The target, a CAP domain-containing protein from Chitinophagaceae, has the sequence: MNQHRTGMGLAPLQWDKTIYTEAVEHSNDMAKHRVVFGHDGFDNRFNAIKSKLGYLRGGAENVALGHLDAQAVVNGWLHSPGHKKNIEGSYNLTAIGIAQSNDGNLYFTQIFIYKPN

The starting binder, a nanobody, has the sequence: QVKLQESGGGLVQPGGSLRLSCASSVPLDSEWYLGWYRQAPGKQRELVAGIAEYGVTNYADSVKGRFTISRDDAKNTVFLQMNSLTTEDTAVYYCNANDPARLYGSNYWGQGTQVTVSS

This is the structural model for those sequences.
Amino acid sequence: MNQHRTGMGLAPLQWDKTIYTEAVEHSNDMAKHRVVFGHDGFDNRFNAIKSKLGYLRGGAENVALGHLDAQAVVNGWLHSPGHKKNIEGSYNLTAIGIAQSNDGNLYFTQIFIYKPN
Amino acid sequence: QVKLQESGGGLVQPGGSLRLSCASSVPLDSEWYLGWYRQAPGKQRELVAGIAEYGVTNYADSVKGRFTISRDDAKNTVFLQMNSLTTEDTAVYYCNANDPARLYGSNYWGQGTQVTVSS
Repeated sequence: MNQHRTGMGLAPLQWDKTIYTEAVEHSNDMAKHRVVFGHDGFDNRFNAIKSKLGYLRGGAENVALGHLDAQAVVNGWLHSPGHKKNIEGSYNLTAIGIAQSNDGNLYFTQIFIYKPN
Repeated sequence: QVKLQESGGGLVQPGGSLRLSCASSVPLDSEWYLGWYRQAPGKQRELVAGIAEYGVTNYADSVKGRFTISRDDAKNTVFLQMNSLTTEDTAVYYCNANDPARLYGSNYWGQGTQVTVSS
């Protein structure tokens, strides 16, 4: 992901543990079918991150489902205009959470955050 | 405005089959996650089957091997073939479409179709 951003002249995204915790939790929720696949609950995830990191100016989220590795997921997102827009967005922090369901499918959640300063 | 309309529900005897259809008012994007959920009286809505990009499918354990989800993008339609039905399959079945590229307003639901499995 950061190779794509730097190839376009964008600053690389920094990994963040607080974001990672929320991304993994959502991937687990989807993998265990506690929530539908998608973005439901994103405002709660954003607010949980904000409660630990402080002031945040923006956020976005990408999700994926399949038998893919992380590189294949990112490549698929880059071929989807809406997902690509998030990858190329004005953010500075990110993490990817991965969970596996009982049927062997992998669920991916990537959260993007802009934290000023 | 995506509108989803389910059809094909009804009354069927145990061991029987039904095929549910869900027509979309707009073309189904290949990257959308399409699914069937069901809700029996007094129970929470649960996943039945989903179909994602590249034909990736997932099924609830209780229906695996008996139900098949499919999509026909030329007809803007999602199908659920339900075989070997039991009384435990009695529920309202809902069609769902999710555009994973949109953070808000990305989930679309049908109004539901009743499936009743009874002797």

Residues are numbered sequentially along each chain, with no antibody scheme. The site centers on a target loop running from Val36 to Asp40, flanked by helices bearing Phe42, Asp43 and His83 and by strands bearing Leu65 and Tyr107. All three nanobody CDRs and some framework residues touch the target. Every structure here is a computed model, and every binding outcome is a prediction drawn from such models.

What does V56L+Y104F do to the starting design? The mutant is predicted to bind far worse. The binder's Val56, in CDR2, rests against target Gly66, and its Tyr104, in CDR3, both contacts and hydrogen-bonds to target Asp43. Leucine adds bulk and phenylalanine lacks the hydroxyl for that bond. Either could matter, but the mutant yields no reliable complex to inspect.

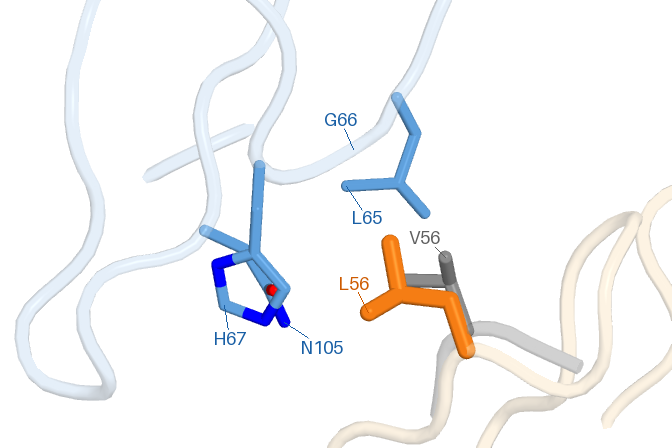
V56L is shown near target Leu65, Gly66, His67 and Asn105, with the old side chain gray, the new one orange and target residues blue. Here and below, any dashes link polar atoms that lie close in one sampled model; the text follows the consensus of the predictions, so the two can differ.

How does A101D+Y104F fare? It is predicted to be severely damaging. In CDR3, the binder's Ala101 lies against target Gly82 and His83, where a charged aspartate may be hard to accommodate. Position 104 again loses the hydroxyl that serves target Asp43. The binder cannot be placed with confidence, and the two effects cannot be separated.

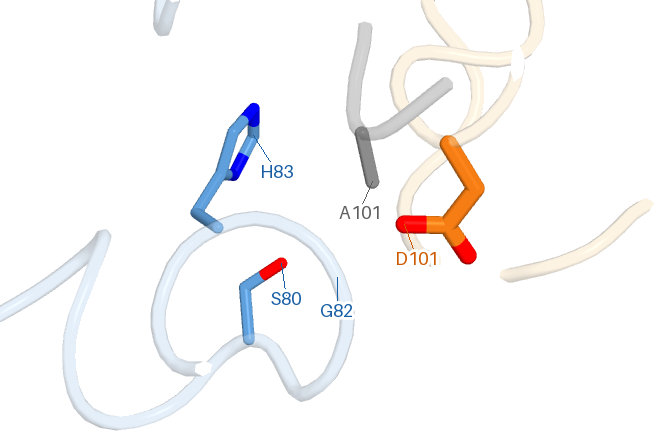
A101D is shown beside target Ser80, Gly82 and His83.

What about Y33N+A101G? This pair is far inferior by the score, with no dependable binding arrangement. The binder's Tyr33, in CDR1, lies against target Phe37 and Leu65, and asparagine offers them much less nonpolar surface. Glycine at 101 removes the methyl group facing target Gly82 and His83 and may loosen CDR3. This mutant alone cannot apportion the loss.

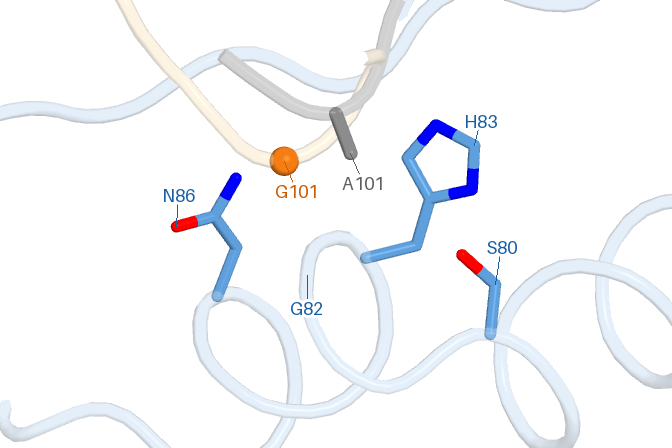
A101G is shown with target Ser80, Gly82, His83 and Asn86.

What is the effect of V56L+L103H? It is predicted to diminish binding. The binder's Leu103, in CDR3, sits against target His39 and Phe42, and histidine puts a rigid polar ring there, while leucine at 56 enlarges the side chain next to target Gly66. Either may fit poorly, but the modeled complex is too uncertain to say which.

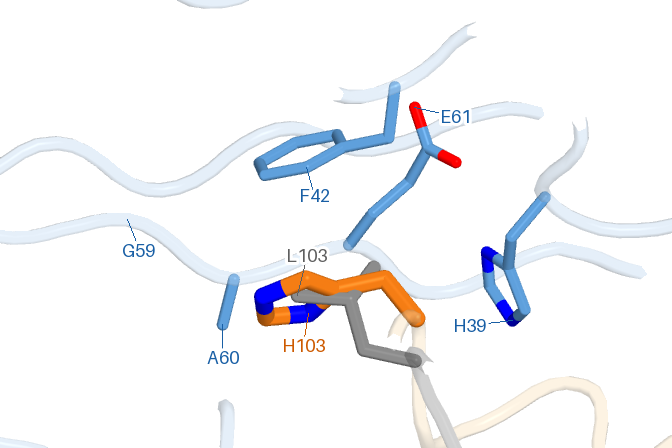
L103H is shown among target His39, Phe42, Gly59, Ala60 and Glu61.

How does Y33N behave on its own? Predicted binding falls sharply, and no trustworthy complex emerges. This substitution is therefore enough to account for the result of Y33N+A101G, leaving the effect of glycine unknown. A small polar amide probably cannot replace the tyrosine ring against the hydrophobic side chains of target Phe37 and Leu65.

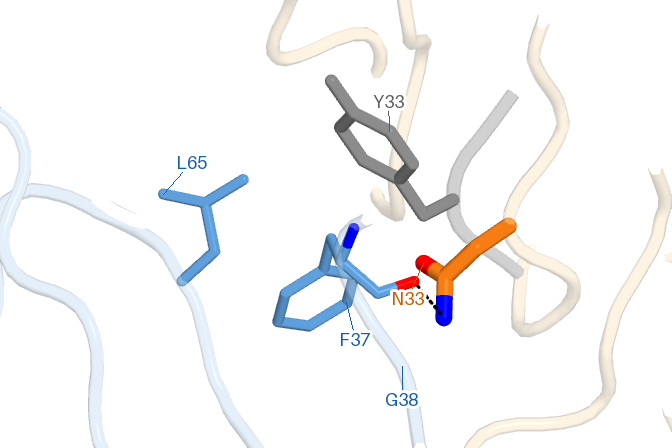
Y33N is shown next to target Phe37, Gly38 and Leu65.

Where does T57S+Y104H land? It is inferior to the starting design by the score. The binder's Thr57, in CDR2, bonds to target Asn105 through its backbone, which serine could in principle also do. Histidine at 104 is shorter than tyrosine and may not reach target Asp43 in the same way. That makes it a plausible cause, though an unproven one, since the mutant has no convincing docked position.

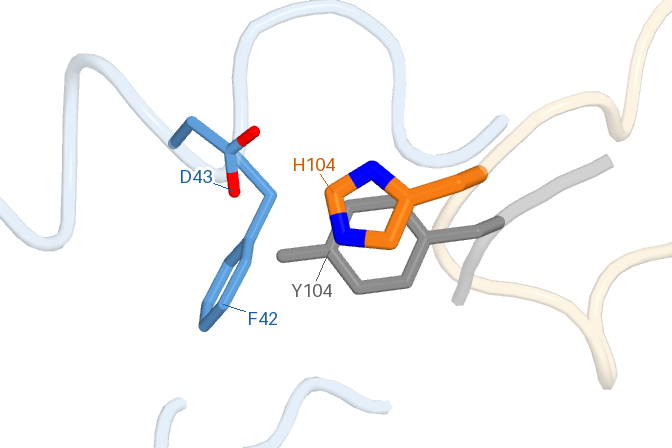
Y104H is shown with target Phe42 and Asp43.

What happens with N58I? The mutant is predicted to bind better and becomes the working design. In CDR2, the binder's Asn58 forms a hydrogen bond to target Tyr107, whereas isoleucine settles against target Leu65. The bond from the backbone of binder Thr57 to target Asn105 also disappears. Covering a hydrophobic strand residue seems to be worth more here than two polar links that water could also satisfy.

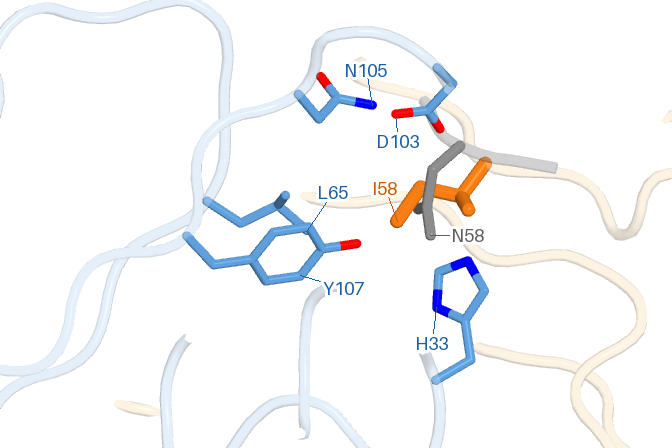
N58I is shown amid target His33, Leu65, Asp103, Asn105 and Tyr107.

How does Y33M+P100L compare with this working design? It is predicted to bind worse. Methionine at 33 keeps the contact with target Phe37 but loses Leu65. In CDR3, the binder's Pro100 touches target Phe37 and His83, and its backbone bonds to His39 and His83. Leucine retains only the Phe37 and His39 interactions, and binder Ala101 leaves target Gly82. New contacts from binder Leu103 to target Glu61 and from binder Tyr104 to target Phe42 apparently do not compensate.

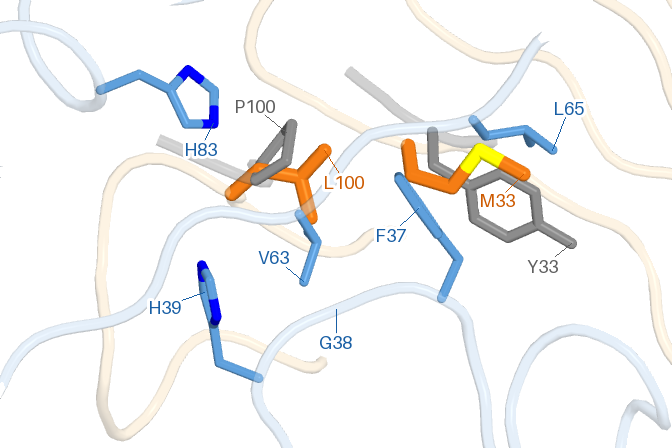
P100L and Y33M are shown with target Phe37, Gly38, His39, Val63, Leu65 and His83.

What does A101T do? It is predicted to be tolerated, with essentially no change, and the working design keeps alanine. Threonine touches target Gly82 just as alanine does. There seems to be room for a slightly larger, uncharged side chain, but the added hydroxyl finds no partner on the target.

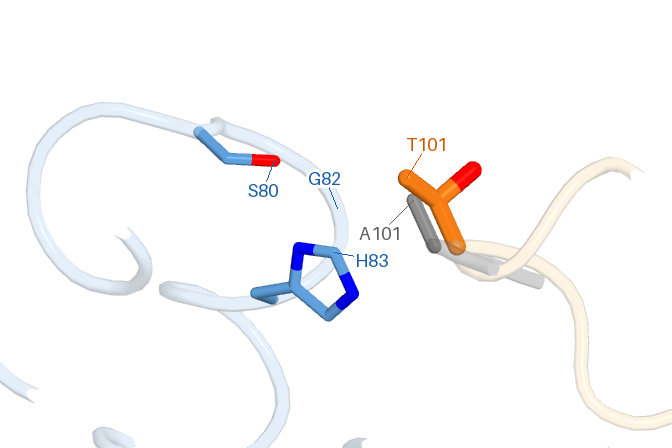
A101T is shown near target Ser80, Gly82 and His83.

And I58L+P100F? The pair is predicted to be damaging. Leucine at 58, branched differently from isoleucine, only grazes target Leu65 and its neighbors. Phenylalanine at 100 keeps target Phe37 and His83 and reaches Val63, but the backbone bond to His83 is lost, as is the contact of binder Ala101 with target Gly82. Looser packing in CDR2 and a ring that displaces CDR3 are both reasonable explanations.

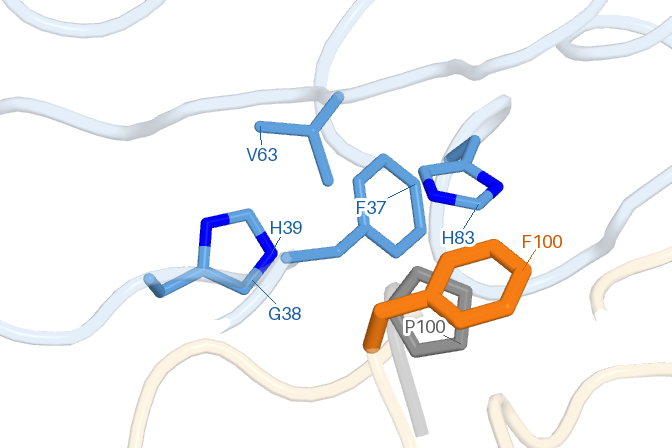
P100F is shown with target Phe37, Gly38, His39, Val63 and His83.

What follows from Y33L+R102S? The mutant is far inferior by the score and cannot be positioned reliably. The binder's Arg102, in CDR3, only brushes target His39, while Tyr33 lies against target Phe37 and Leu65. Together with the asparagine and methionine mutants, this suggests that position 33 needs more than hydrophobicity, perhaps a broad flat ring. A contribution from serine cannot be excluded.

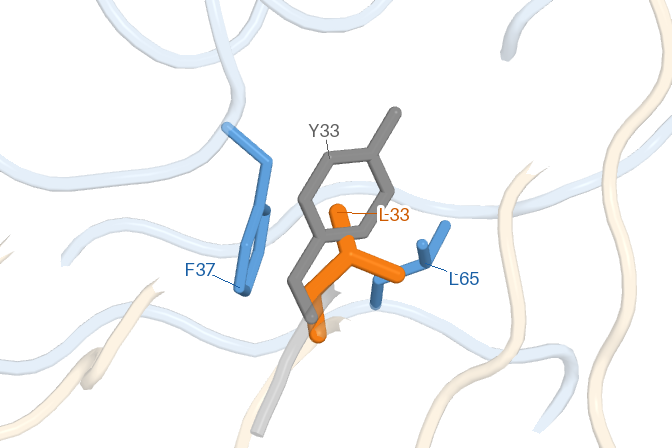
Y33L is shown beside target Phe37 and Leu65.

How does E53R+P100I perform? It is predicted to boost binding, and both substitutions join N58I in the working design. In CDR2, the binder's Glu53 has no lasting target contact, but arginine reaches target Gly76, lying against it and bonding to its backbone. Isoleucine at 100 adds target Val63 while keeping Phe37, His83 and both backbone bonds, a combination that neither leucine nor phenylalanine achieves. Binder Glu31 also gains packing against target Ser80, though binder Tyr33 and Ala52 move off target Leu65. Either substitution, or both, could supply the gain.

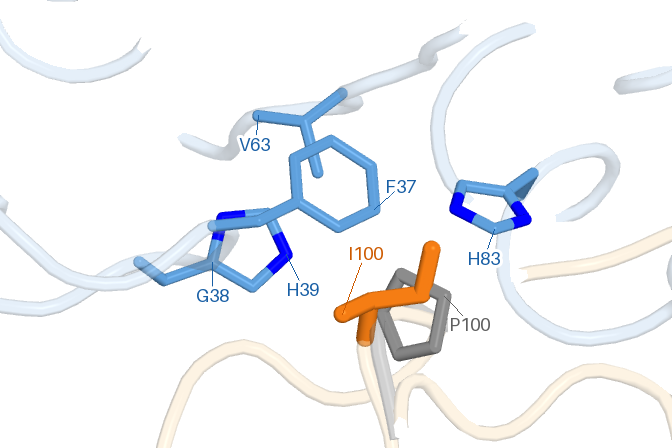
P100I is shown with target Phe37, Gly38, His39, Val63 and His83.

What is the result of Y59Q? Predicted binding stays about the same, and the substitution is not carried forward. Although position 59 belongs to CDR2 and adjoins Ile58, neither tyrosine nor glutamine makes a persistent contact with the target, which probably explains the indifference.

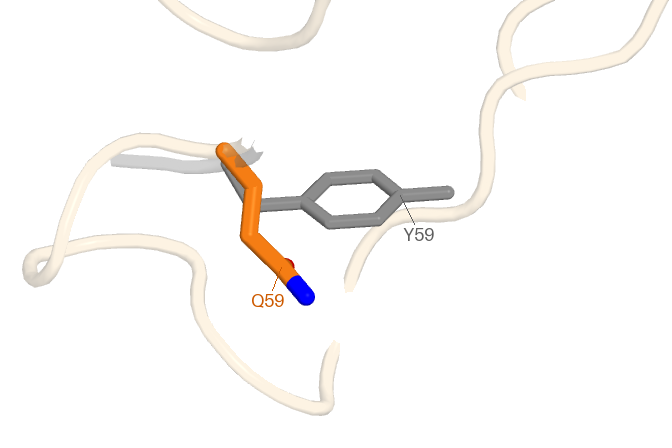
Y59Q is shown with no target residue close enough to be drawn.

What does A101T+L103T bring? It is predicted to be strongly advantageous and becomes the working design. Threonine at 103 gives up leucine's contact with target His39, keeps Phe42, adds Ala60, and hydrogen-bonds to Asn86 and the backbone of Glu61. Threonine at 101 leans on target His83 instead of Gly82.

Nearby, the binder's Arg102 gains a backbone bond to target His39, Ile100 gains target Gly38, and Tyr104 gains target Phe42. Binder Ile100 and Arg53 stop packing against target His83 and Gly76, respectively, but keep their hydrogen bonds. Since A101T alone is neutral in an earlier design, L103T is the likelier driver, though the two may cooperate. Its small side chain seems to suit a partly polar spot, offering a methyl group for packing and a hydroxyl for bonding.

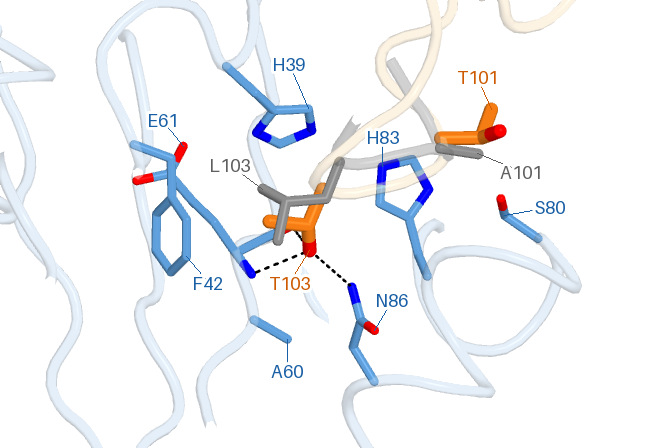
L103T and A101T are shown among target His39, Phe42, Ala60, Glu61, Ser80, His83 and Asn86.

How does I100Y+T103M turn out? It is predicted to bind far worse. Methionine at 103 touches target His39, Phe42, Ala60 and Glu61 but loses both of threonine's hydrogen bonds. Tyrosine at 100 trades target Gly38 for packing on His83 and, like phenylalanine, loses the backbone bond to His83. Binder Arg102 loses its bond to target His39, and packing of binder Glu31 on target Ser80 and binder Tyr33 on target Val36 also goes. The larger side chains appear to gain surface contact at the expense of well-aligned hydrogen bonds.

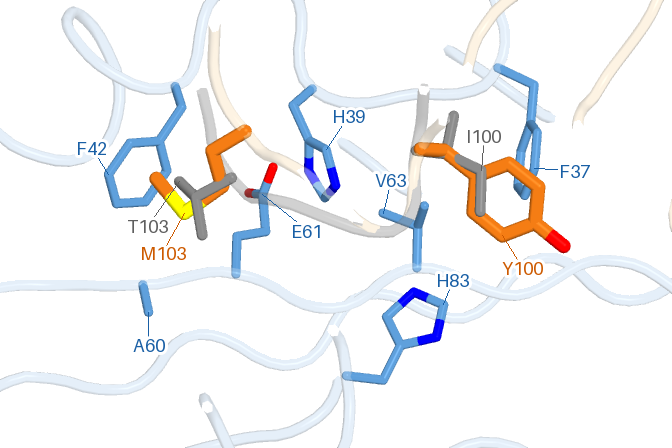
I100Y and T103M are shown with target Phe37, His39, Phe42, Ala60, Glu61, Val63 and His83.

What comes of I100P+R102A? Predicted binding is greatly diminished. Proline at 100 keeps both backbone bonds and packs on target Phe37 and His83, but loses Gly38 and Val63. Alanine at 102 preserves the backbone bond to target His39. Binder Thr101 gains target Gly82, while packing of binder Tyr33 on target Val36 and binder Tyr104 on target Asp43 is lost. Reduced packing may contribute, but the contacts do not fully explain so large a drop, and losing arginine may also matter.

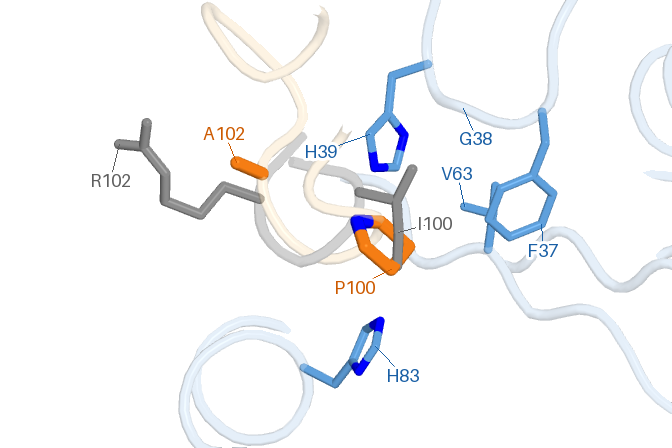
I100P and R102A are shown with target Phe37, Gly38, His39, Val63 and His83.

The best design overall carries E53R+N58I+P100I+A101T+L103T. It is predicted to bind far better than the start, and its interface is modeled with confidence. Its sequence is: QVKLQESGGGLVQPGGSLRLSCASSVPLDSEWYLGWYRQAPGKQRELVAGIARYGVTIYADSVKGRFTISRDDAKNTVFLQMNSLTTEDTAVYYCNANDITRTYGSNYWGQGTQVTVSS

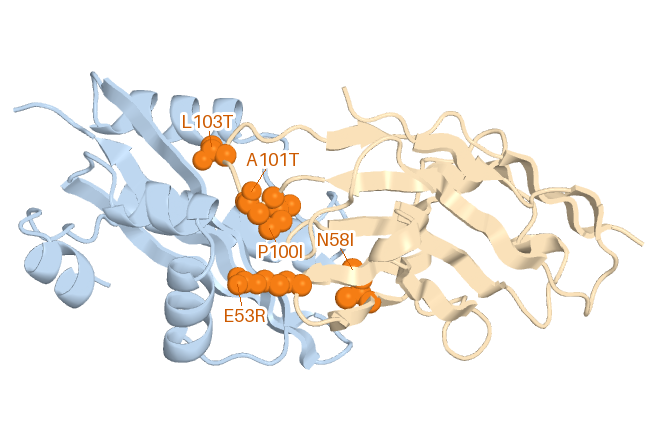
The whole final complex is shown with the target pale blue, the binder pale orange and the side chains that differ from the start as orange spheres.

For this target, the predictions favor an interface built around the binder's CDR3. Position 100 does best with isoleucine, which covers target Phe37, Gly38 and Val63 while the backbone bonds to His39 and His83. Position 103 favors small, polar threonine, which links to target Glu61 and Asn86, and threonine also fits at 101. Outside CDR3, the predictions favor tyrosine at 33 against target Val36 and Phe37, and isoleucine at 58 against target Leu65. Arginine at 53 makes a plausible link to target Gly76, while position 59 seems to matter little.

The clearest change to avoid is a small polar residue at 33. With less certainty, because they appear only in pairs, the predictions disfavor leucine or aromatic rings at 100, bulky side chains at 103 and aspartate at 101. They also favor leaving binder Val56, Arg102 and Tyr104 in place, the last as the hydrogen-bonding partner of target Asp43.